# Shaping a nanobody against NADH dehydrogenase assembly factor 3

The starting design is a 121-residue nanobody that sits across strand and helix surfaces of its target, NADH dehydrogenase [ubiquinone] 1 alpha subcomplex assembly factor 3. All structures and outcomes here are computed rather than measured, and real binding may differ.

Target sequence: MFIEGYSTRGFTISGDVVVGPCAILPRSILQWNVGSHRDISHESLSLFRLLEPQIEILVLGTGDRVERLHPATLKQMRECGIAVEVQDTANACATFNFLMNERRMVAAGLIPPRGTYGV

Starting binder: QVQLQESGGGLVQPGGSLRLSCAASGFTISDYFMSWVRQAPGEGREWVSSIGSDSGITYYADSVKGRFTIARDNVKNTLYLLMDSLKSDDTAVYYCARGPFYGKHKDPAYWGQGTQVTVSS

Computed backbone of the complex, before any changes:
């Protein structure tokens, strides 16, 4: 499962188009109820913590820029044994694809960028 | 302005060691996924090693696993590649890059100028 492209409207992932923010899980692609980096919380990340089998790494794409998340939110993920990579969405897409090529148990939560485009 | 400056390359005998450095300016190195990539004469670029941003998780190509160590110093804003047990096949220009590098996808937007490593008997 690889991210083929992104735009301000969403993502193309393994031939599927997802409009708006998305969550990429090991076996599924979902719309993600997160409109901006400010909506990323323990609640919005719960779907990643509840996965079976457990993921090793969560990649978060926060839009045009790397946006800092609340330290407590990151700590909660680490306490569950999940490493978190917070990046701008362009880099997050590339990092997710890299980790998939390395056959790591990875998931992603991605917010579309406002002013950048990628294939 | 984002800049990456590699150093520490040189001529070394097989089995030898080198430490490469990549001084970063214009951004905080721990905020980004960082990579080492190498290019031998007449060949394409080959991913060597990466380190995650906040996670600090390290990744290695099979060809260098167990011999190379990626590290960073957040105070000096510098990325390192510690190379042990060097082989002639490791001869290349080594680049520091901001972001992942893998196969057919876009090259990272920011690279250093590279540092030459030559392993010869």
């Amino acid at each position: 499962m690889f991210i083929e492209g992104y735009s301000t409207r969403g993502f193309t992932i393994s031939g599927d188009v997802v409009v708006g923010p998305c969550a990429i899980l090991p076996r599924s692609i979902l719309q993600w109820n997160v409109g901006s980096h400010r909506d990323i919380s323990h609640e919005s990340l719960s779907l990643f913590r509840l996965l079976e089998p457990q993921i090793e790494i969560l990649v978060l794409g926060t839009g045009d820029r790397v946006e800092r998340l609340h330290p407590a939110t990151l700590k909660q993920m680490r306490e569950c044994g999940i490493a978190v990579e917070v990046q701008d969405t362009a880099n997050a897409c590339a990092t997710f694809n890299f980790l998939m090529n390395e056959r790591r148990m990875v998931a992603a939560g991605l917010i579309p960028p406002r002013g950048t485009y990628g294939v | 302005q984002v800049q990456l400056q590699e150093s520490g390359g040189g001529l070394v005998q097989p089995g030898g060691s080198l430490r490469l450095s990549c001084a970063a300016s214009g951004f905080t190195i721990s905020d980004y996924f960082m990579s080492w990539v190498r290019q031998a004469p007449g060949e394409g670029r080959e991913w060597v090693s990466s380190i995650g941003s906040d996670s600090g998780i390290t990744y290695y190509a099979d060809s260098v696993k167990g011999r190379f160590t990626i590290a960073r110093d957040n105070v000096k804003n510098t990325l390192y590649l510690l190379m042990d047990s060097l082989k002639s096949d490791d001869t290349a220009v080594y680049y520091c890059a901001r972001g992942p590098f893998y196969g057919k996808h876009k090259d990272p937007a920011y690279w250093g100028q590279g540092t030459q490593v030559t392993v010869s008997s």

Numbering is sequential along each chain and follows no antibody scheme. In CDR2, binder S53 and S55 hydrogen-bond to target E85, while binder I57 and Y59 together cover target I57, A83, F98 and L99. Binder F33 (CDR1), W47 (framework), P100 and Y102 (CDR3) gather around the target's helical F98, and binder Y32 rests on target V66.

Each step mutates the incumbent, the best binder so far.

## Step 1: D54L

Binder D54, in CDR2, only grazes target L74, V84, E85 and V86. With D54L, the binder's predicted hold on the target tightens. Leucine packs against target L74, V84 and V86, although binder I57 loses target A83. This nonpolar patch probably suits a hydrocarbon better than a carboxylate, which is costly to strip of water. The variant becomes the incumbent.

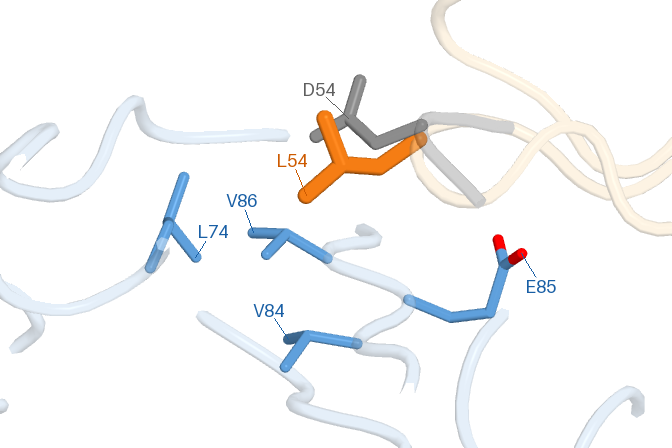
D54L, with the old side chain gray, the new one orange, and target L74, V84, E85 and V86 blue. These views use one predicted model apiece and draw its polar contacts as dashes; only those that persist from model to model count as bonds in the text.

## Step 2: G52S, Y102R and K104I

Binder G52 brushes target E85, binder Y102 lies against target N97 and F98, and binder K104 has no steady partner. Judged against the incumbent, the trio confers greatly diminished predicted binding. Serine hydrogen-bonds to target E85, arginine keeps target F98 and forms a salt bridge with E102, and isoleucine reaches target C93, but binder L54 loses target L74. New contacts alone do not make a better design.

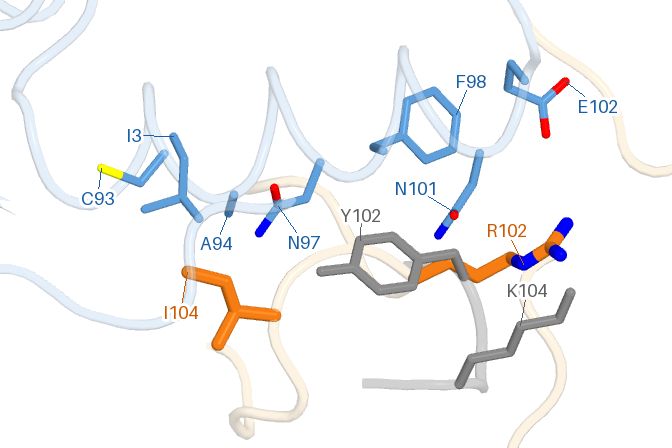
Y102R and K104I with target I3, C93, A94, N97, F98, N101 and E102.

## Step 3: I57A

Binder I57, in CDR2, leans on the target's own I57, a strand residue. The computed verdict on I57A is strongly detrimental. The variant has no reliable placement, perhaps because a methyl group is too short to maintain the nonpolar contact.

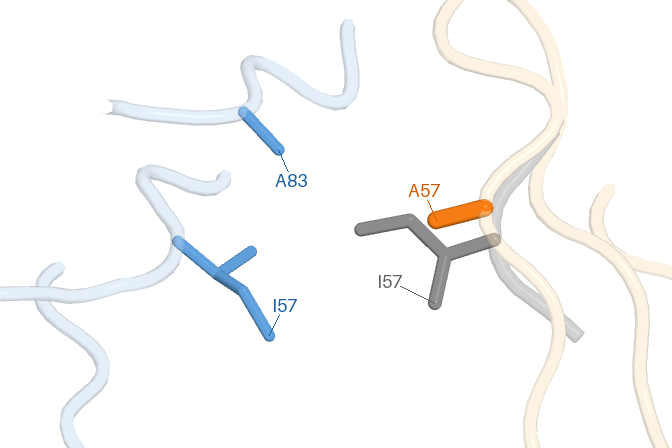
I57A with target I57 and A83.

## Step 4: L54Y

Binder L54 sits against target L74, V84 and V86. The predicted outcome of L54Y is a less stable complex. Tyrosine keeps target L74 and V86 but loses V84, suggesting that a flat ring fits here less well than branched leucine.

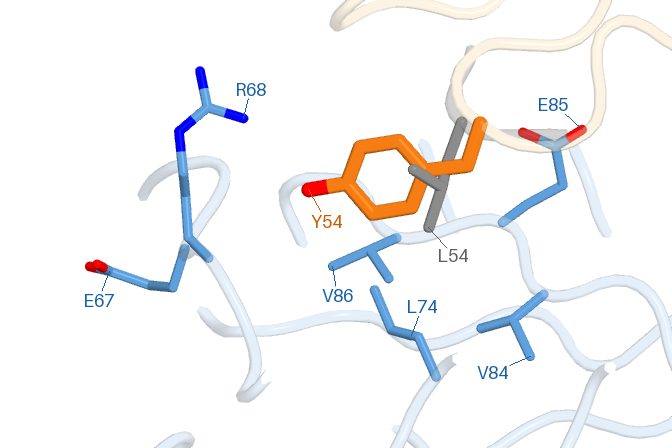
L54Y with target E67, R68, L74, V84, E85 and V86.

## Step 5: S53Y

Binder S53 hydrogen-bonds to target E85 through both backbone and side chain. If the binder takes on S53Y, its engagement is expected to be severely impaired. No dependable arrangement emerges; the ring may be too bulky to let CDR2 approach the target strand.

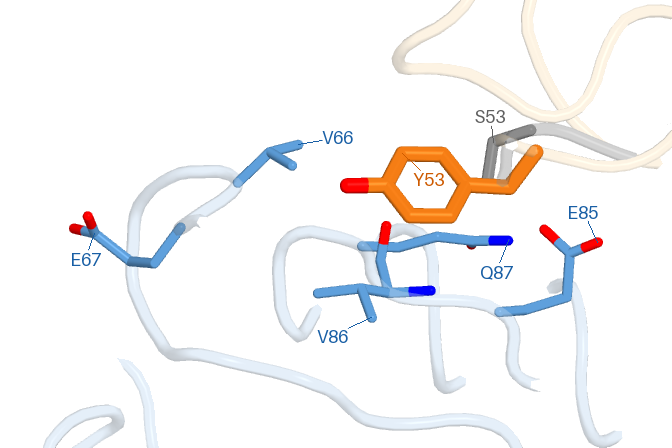
S53Y, laid onto the incumbent's pose, with target V66, E67, E85, V86 and Q87.

## Step 6: F33H, G52V and I57L

Binder F33 covers target T95 and F98, binder G52 skims target E85, and the two I57 residues meet. With these mutations, the modelled hold loosens sharply. The pose becomes uncertain. A more polar ring, a crowded glycine site or altered branching could each contribute.

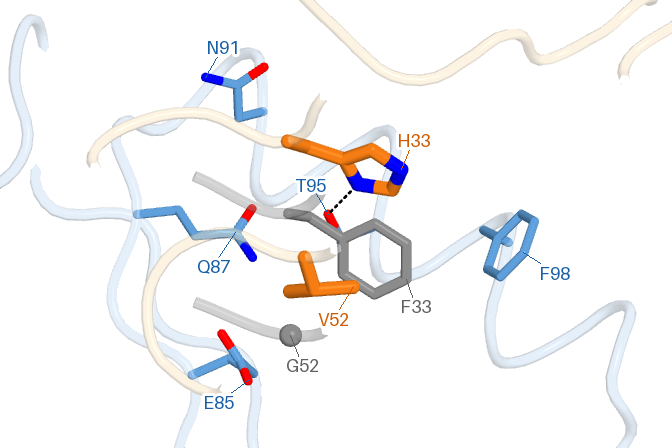
F33H and G52V with target E85, Q87, N91, T95 and F98.

## Step 7: I57F

An aromatic ring replaces the binder isoleucine that touches target I57. Judged against the incumbent, I57F confers diminished predicted binding. Phenylalanine retains that partner and adds target A83, so the contacts do not explain the decline. Taken with alanine, it suggests that both size and shape matter here.

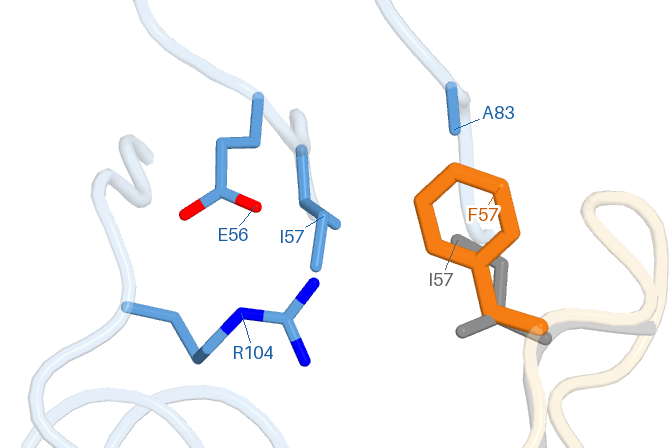
I57F with target E56, I57, A83 and R104.

## Step 8: G52S

Binder G52, in light contact with target E85, now changes alone. The computed verdict on G52S is strongly detrimental, and the binder finds no convincing position. All three variants replacing this glycine fare poorly, so CDR2 may need its small size or backbone freedom.

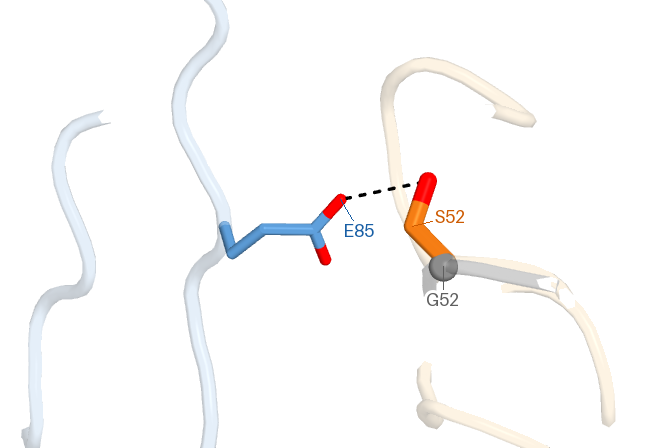
G52S beside target E85.

## Step 9: S50D, G99S and Y102F

Binder S50 (CDR2) and G99 (CDR3) graze target F98 and N91 respectively, while binder Y102 rests on target N97 and F98. The predicted outcome is a greatly destabilized complex. No trustworthy contacts can be assigned. A charge beside target F98 may be unfavorable, but this step cannot separate the three effects.

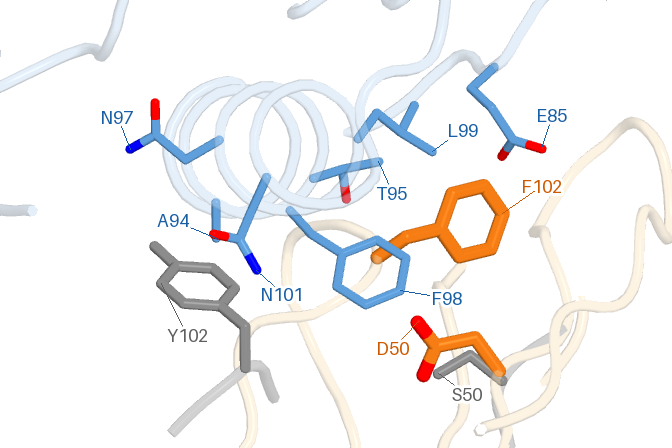
Y102F and S50D, laid onto the incumbent's pose, with target residues including T95, N97 and F98.

## Step 10: Y32F, I57F and K104D

In the incumbent, binder Y32 lightly touches target D88 and N91, binder I57 meets target I57, and binder K104 lacks a lasting contact. If the binder takes on all three mutations, its engagement is expected to be impaired. Binder F32 reaches target V66, binder F57 adds target A83, and the aspartate stays unpartnered. I57F is unfavorable alone, and its companions apparently fail to compensate.

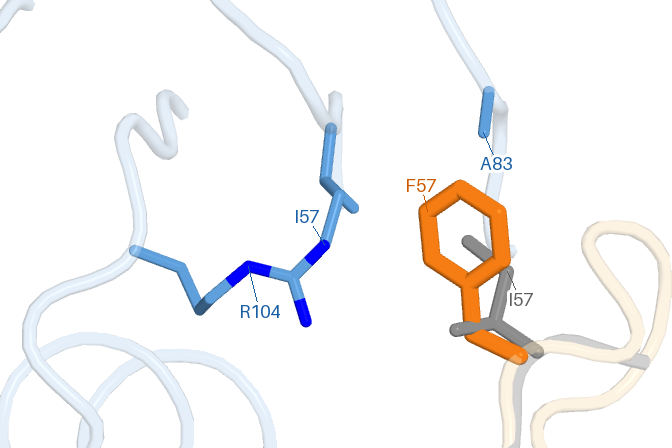
I57F with target I57, A83 and R104.

## Step 11: Y32H

Binder Y32, in CDR1, sits at the fringe of target D88 and N91. With Y32H, the predicted hold loosens. Histidine only brushes target V66, and binder P100 loses its packing against target F98. The tyrosine may therefore help position CDR3.

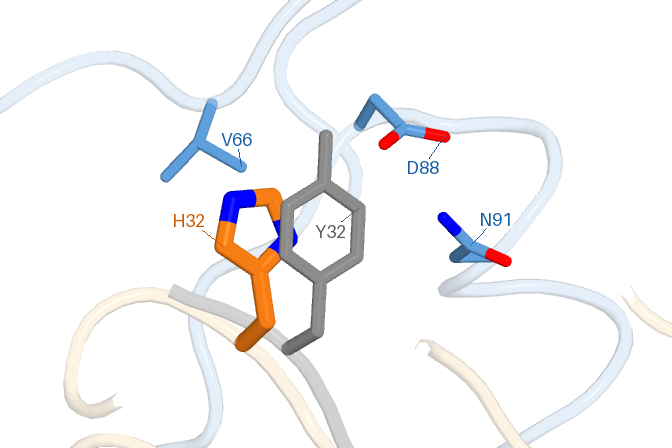
Y32H with target V66, D88 and N91.

## Step 12: G99S

Binder G99 makes a glancing contact with target N91. Judged against the incumbent, G99S confers much weaker predicted binding. The pose is unresolved, possibly because a side chain disturbs the loop beside binder P100. This mutation could suffice to explain step 9, though it does not clear the other two.

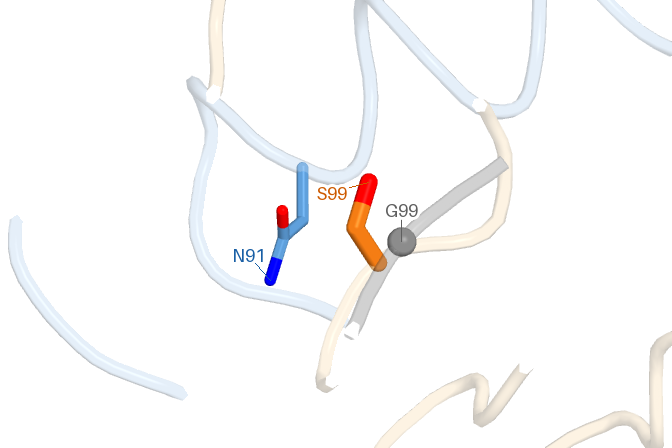
G99S beside target N91.

## Step 13: S53L

Leucine replaces binder S53, which bonds twice to target E85. The computed verdict on S53L is strongly detrimental. As with tyrosine, no credible placement results, again suggesting little room beside the strand.

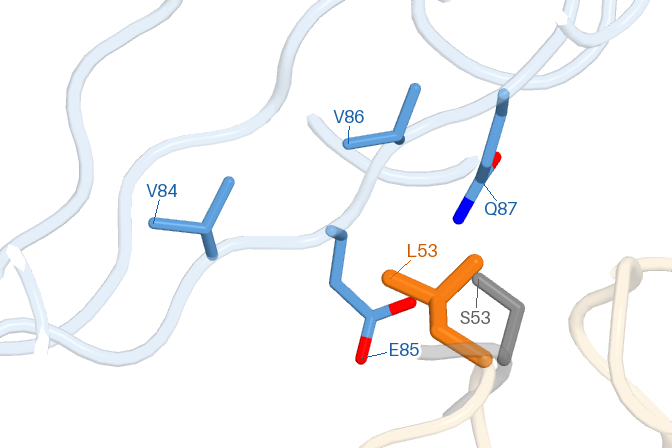
S53L, laid onto the incumbent's pose, with target V84, E85, V86 and Q87.

## Step 14: S55K

Binder S55 also hydrogen-bonds to target E85 through backbone and side chain. The predicted outcome of S55K is a far less stable complex. Lysine loses both bonds and merely grazes target A83, although binder I57 gains target A83 and binder Y59 gains target I57. With no salt bridge to the glutamate, the lost bonds probably go largely uncompensated.

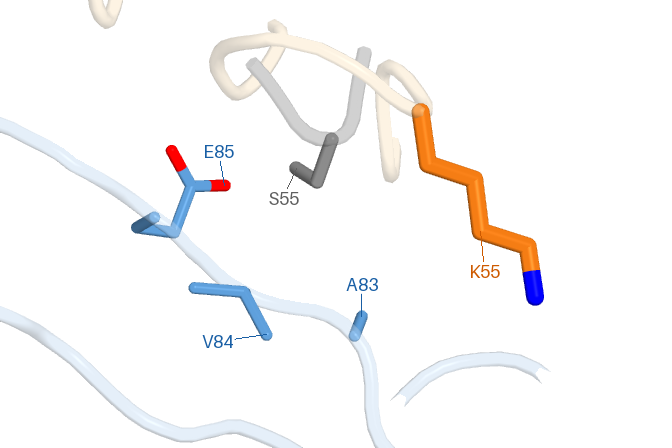
S55K with target A83, V84 and E85.

## Step 15: D31G, I57V and Y59G

Binder D31 skims target V66 and V86, binder I57 touches target I57, and binder Y59 covers target F98 and L99. If the binder takes on these smaller residues, its engagement is expected to be severely impaired. Its position becomes uncertain. Lost nonpolar surface is a plausible cause, though no single mutation can be blamed.

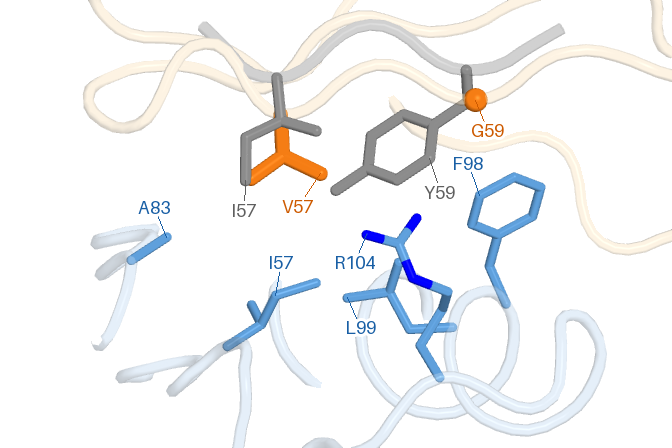
I57V and Y59G with target I57, A83, F98, L99 and R104.

## Step 16: S53A, F101G and Y102R

Binder S53 bonds to target E85, binder F101 brushes target F98, and binder Y102 lies on target N97 and F98. With these mutations, the predicted hold tightens. Alanine keeps the backbone bond to target E85, neither new CDR3 residue has a steady contact, and binder D31 and F33 gain backbone hydrogen bonds to target Q87. CDR1 may settle closer to the strand, but the credit belongs to the set. All three mutations join D54L in the incumbent.

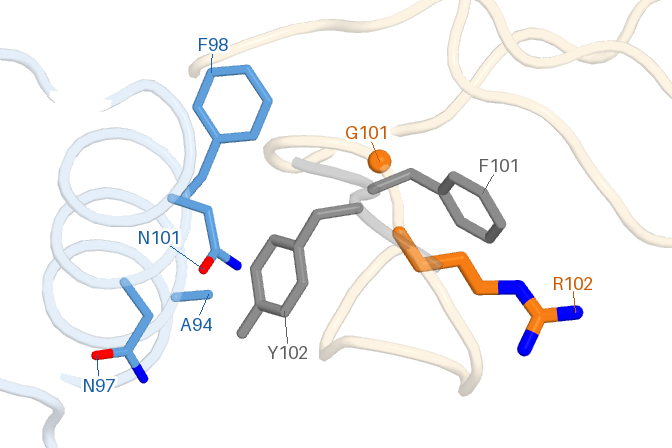
Y102R and F101G with target A94, N97, F98 and N101.

## Step 17: A53V

Binder A53 holds target E85 through a backbone hydrogen bond. Judged against the incumbent, A53V confers greatly diminished predicted binding. Valine keeps that bond and presses on target Q87, but backbone bonds disappear from binder D31 and F33 to target Q87, and from binder L54 to target E85. The branched side chain probably wedges the chains apart.

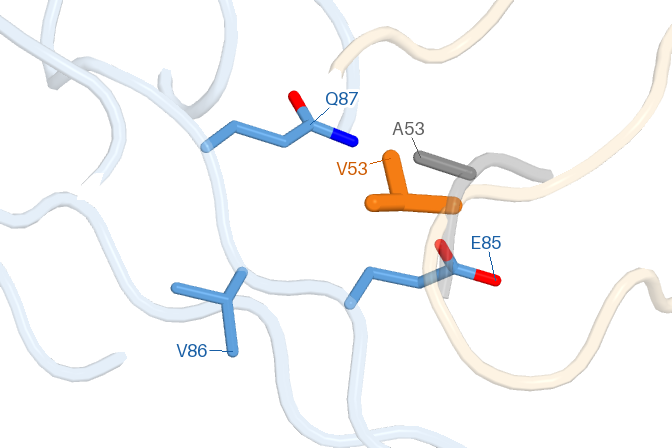
A53V with target E85, V86 and Q87.

## Step 18: Y59F

Binder Y59 rests on target F98 and L99, and this mutation removes only its hydroxyl. The computed verdict on Y59F is detrimental. The ring keeps both partners, yet binder D31 and F33 lose their bonds to target Q87. The hydroxyl may help seat the binder, although the local contacts do not show how.

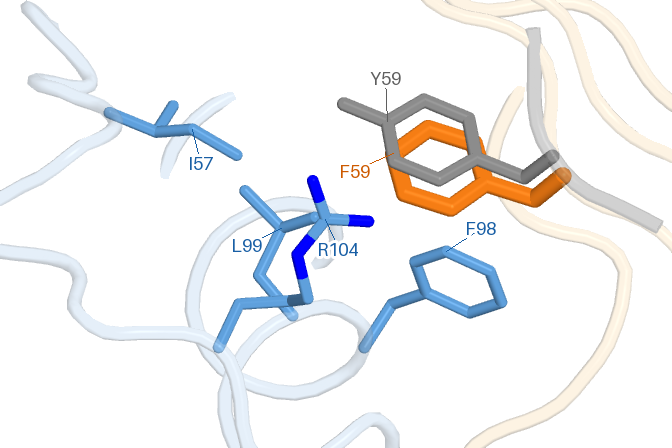
Y59F with target I57, F98, L99 and R104.

## Step 19: S55Y

Binder S55 still makes its backbone and side-chain bonds to target E85. The predicted outcome of S55Y is a far more stable complex. The pose shifts, and tyrosine trades those bonds for packing against target L74 and V86 and a hydrogen bond to the backbone of target L69. Binder L54 gains target V66 and R68, binder D31 replaces Y32 against target V66, and the CDR1 bonds to target Q87 are lost.

Unlike lysine, tyrosine seems to repay the lost bonds by covering nonpolar surface while satisfying its polar tip. The mutation is kept.

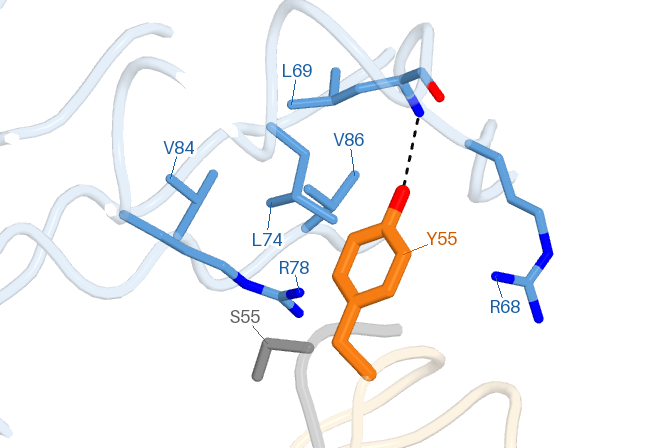
S55Y, with the old binder laid onto the new pose, beside target R68, L69, L74, R78, V84 and V86.

## The resulting design

The best design overall comes from step 19 and carries S53A, D54L, S55Y, F101G and Y102R. It is predicted to bind far better than the start, and its interface is modelled with confidence.

Final binder: QVQLQESGGGLVQPGGSLRLSCAASGFTISDYFMSWVRQAPGEGREWVSSIGALYGITYYADSVKGRFTIARDNVKNTLYLLMDSLKSDDTAVYYCARGPGRGKHKDPAYWGQGTQVTVSS

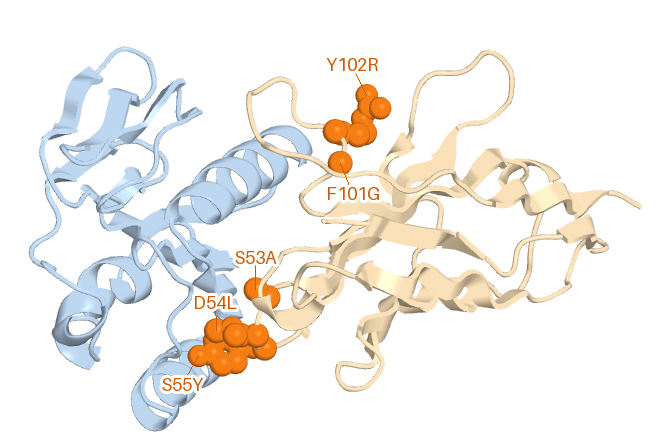
The whole final complex, with the target pale blue, the binder pale orange, and side chains that differ from the start as orange spheres.

## What this target wants from a binder

The predictions favor a CDR2 that lies close to the target strand around E85 and covers the neighboring nonpolar surface. That means glycine at binder position 52, a residue as small as alanine at 53, leucine at 54 against target V66, R68 and V86, and tyrosine at 55 reaching target L69, L74 and V86. Isoleucine is preferred at binder 57, which ends up along target A83 to E85. Tyrosine is preferred at binder 59, which in the final pose bonds to target E85 and touches L99.

On the target's helical surface, binder F33, W47 and P100 surround target F98 with nonpolar rings, while binder Y32 meets target N91 and binder D107 meets target A94. Of these binder residues, only Y32 is mutated alone, so the case for the others rests mainly on their modelled contacts. Aromatic residues at binder 101 and 102 appear dispensable, at least alongside S53A.

In the backgrounds tried, the predictions disfavor replacing binder G52 or G99, adding bulk at 53, putting tyrosine at 54 or lysine at 55, shrinking or enlarging 57, removing the hydroxyl at 59, and placing histidine at 32. They also favor judging a mutation across the whole interface, since a new local contact can come at the expense of several elsewhere.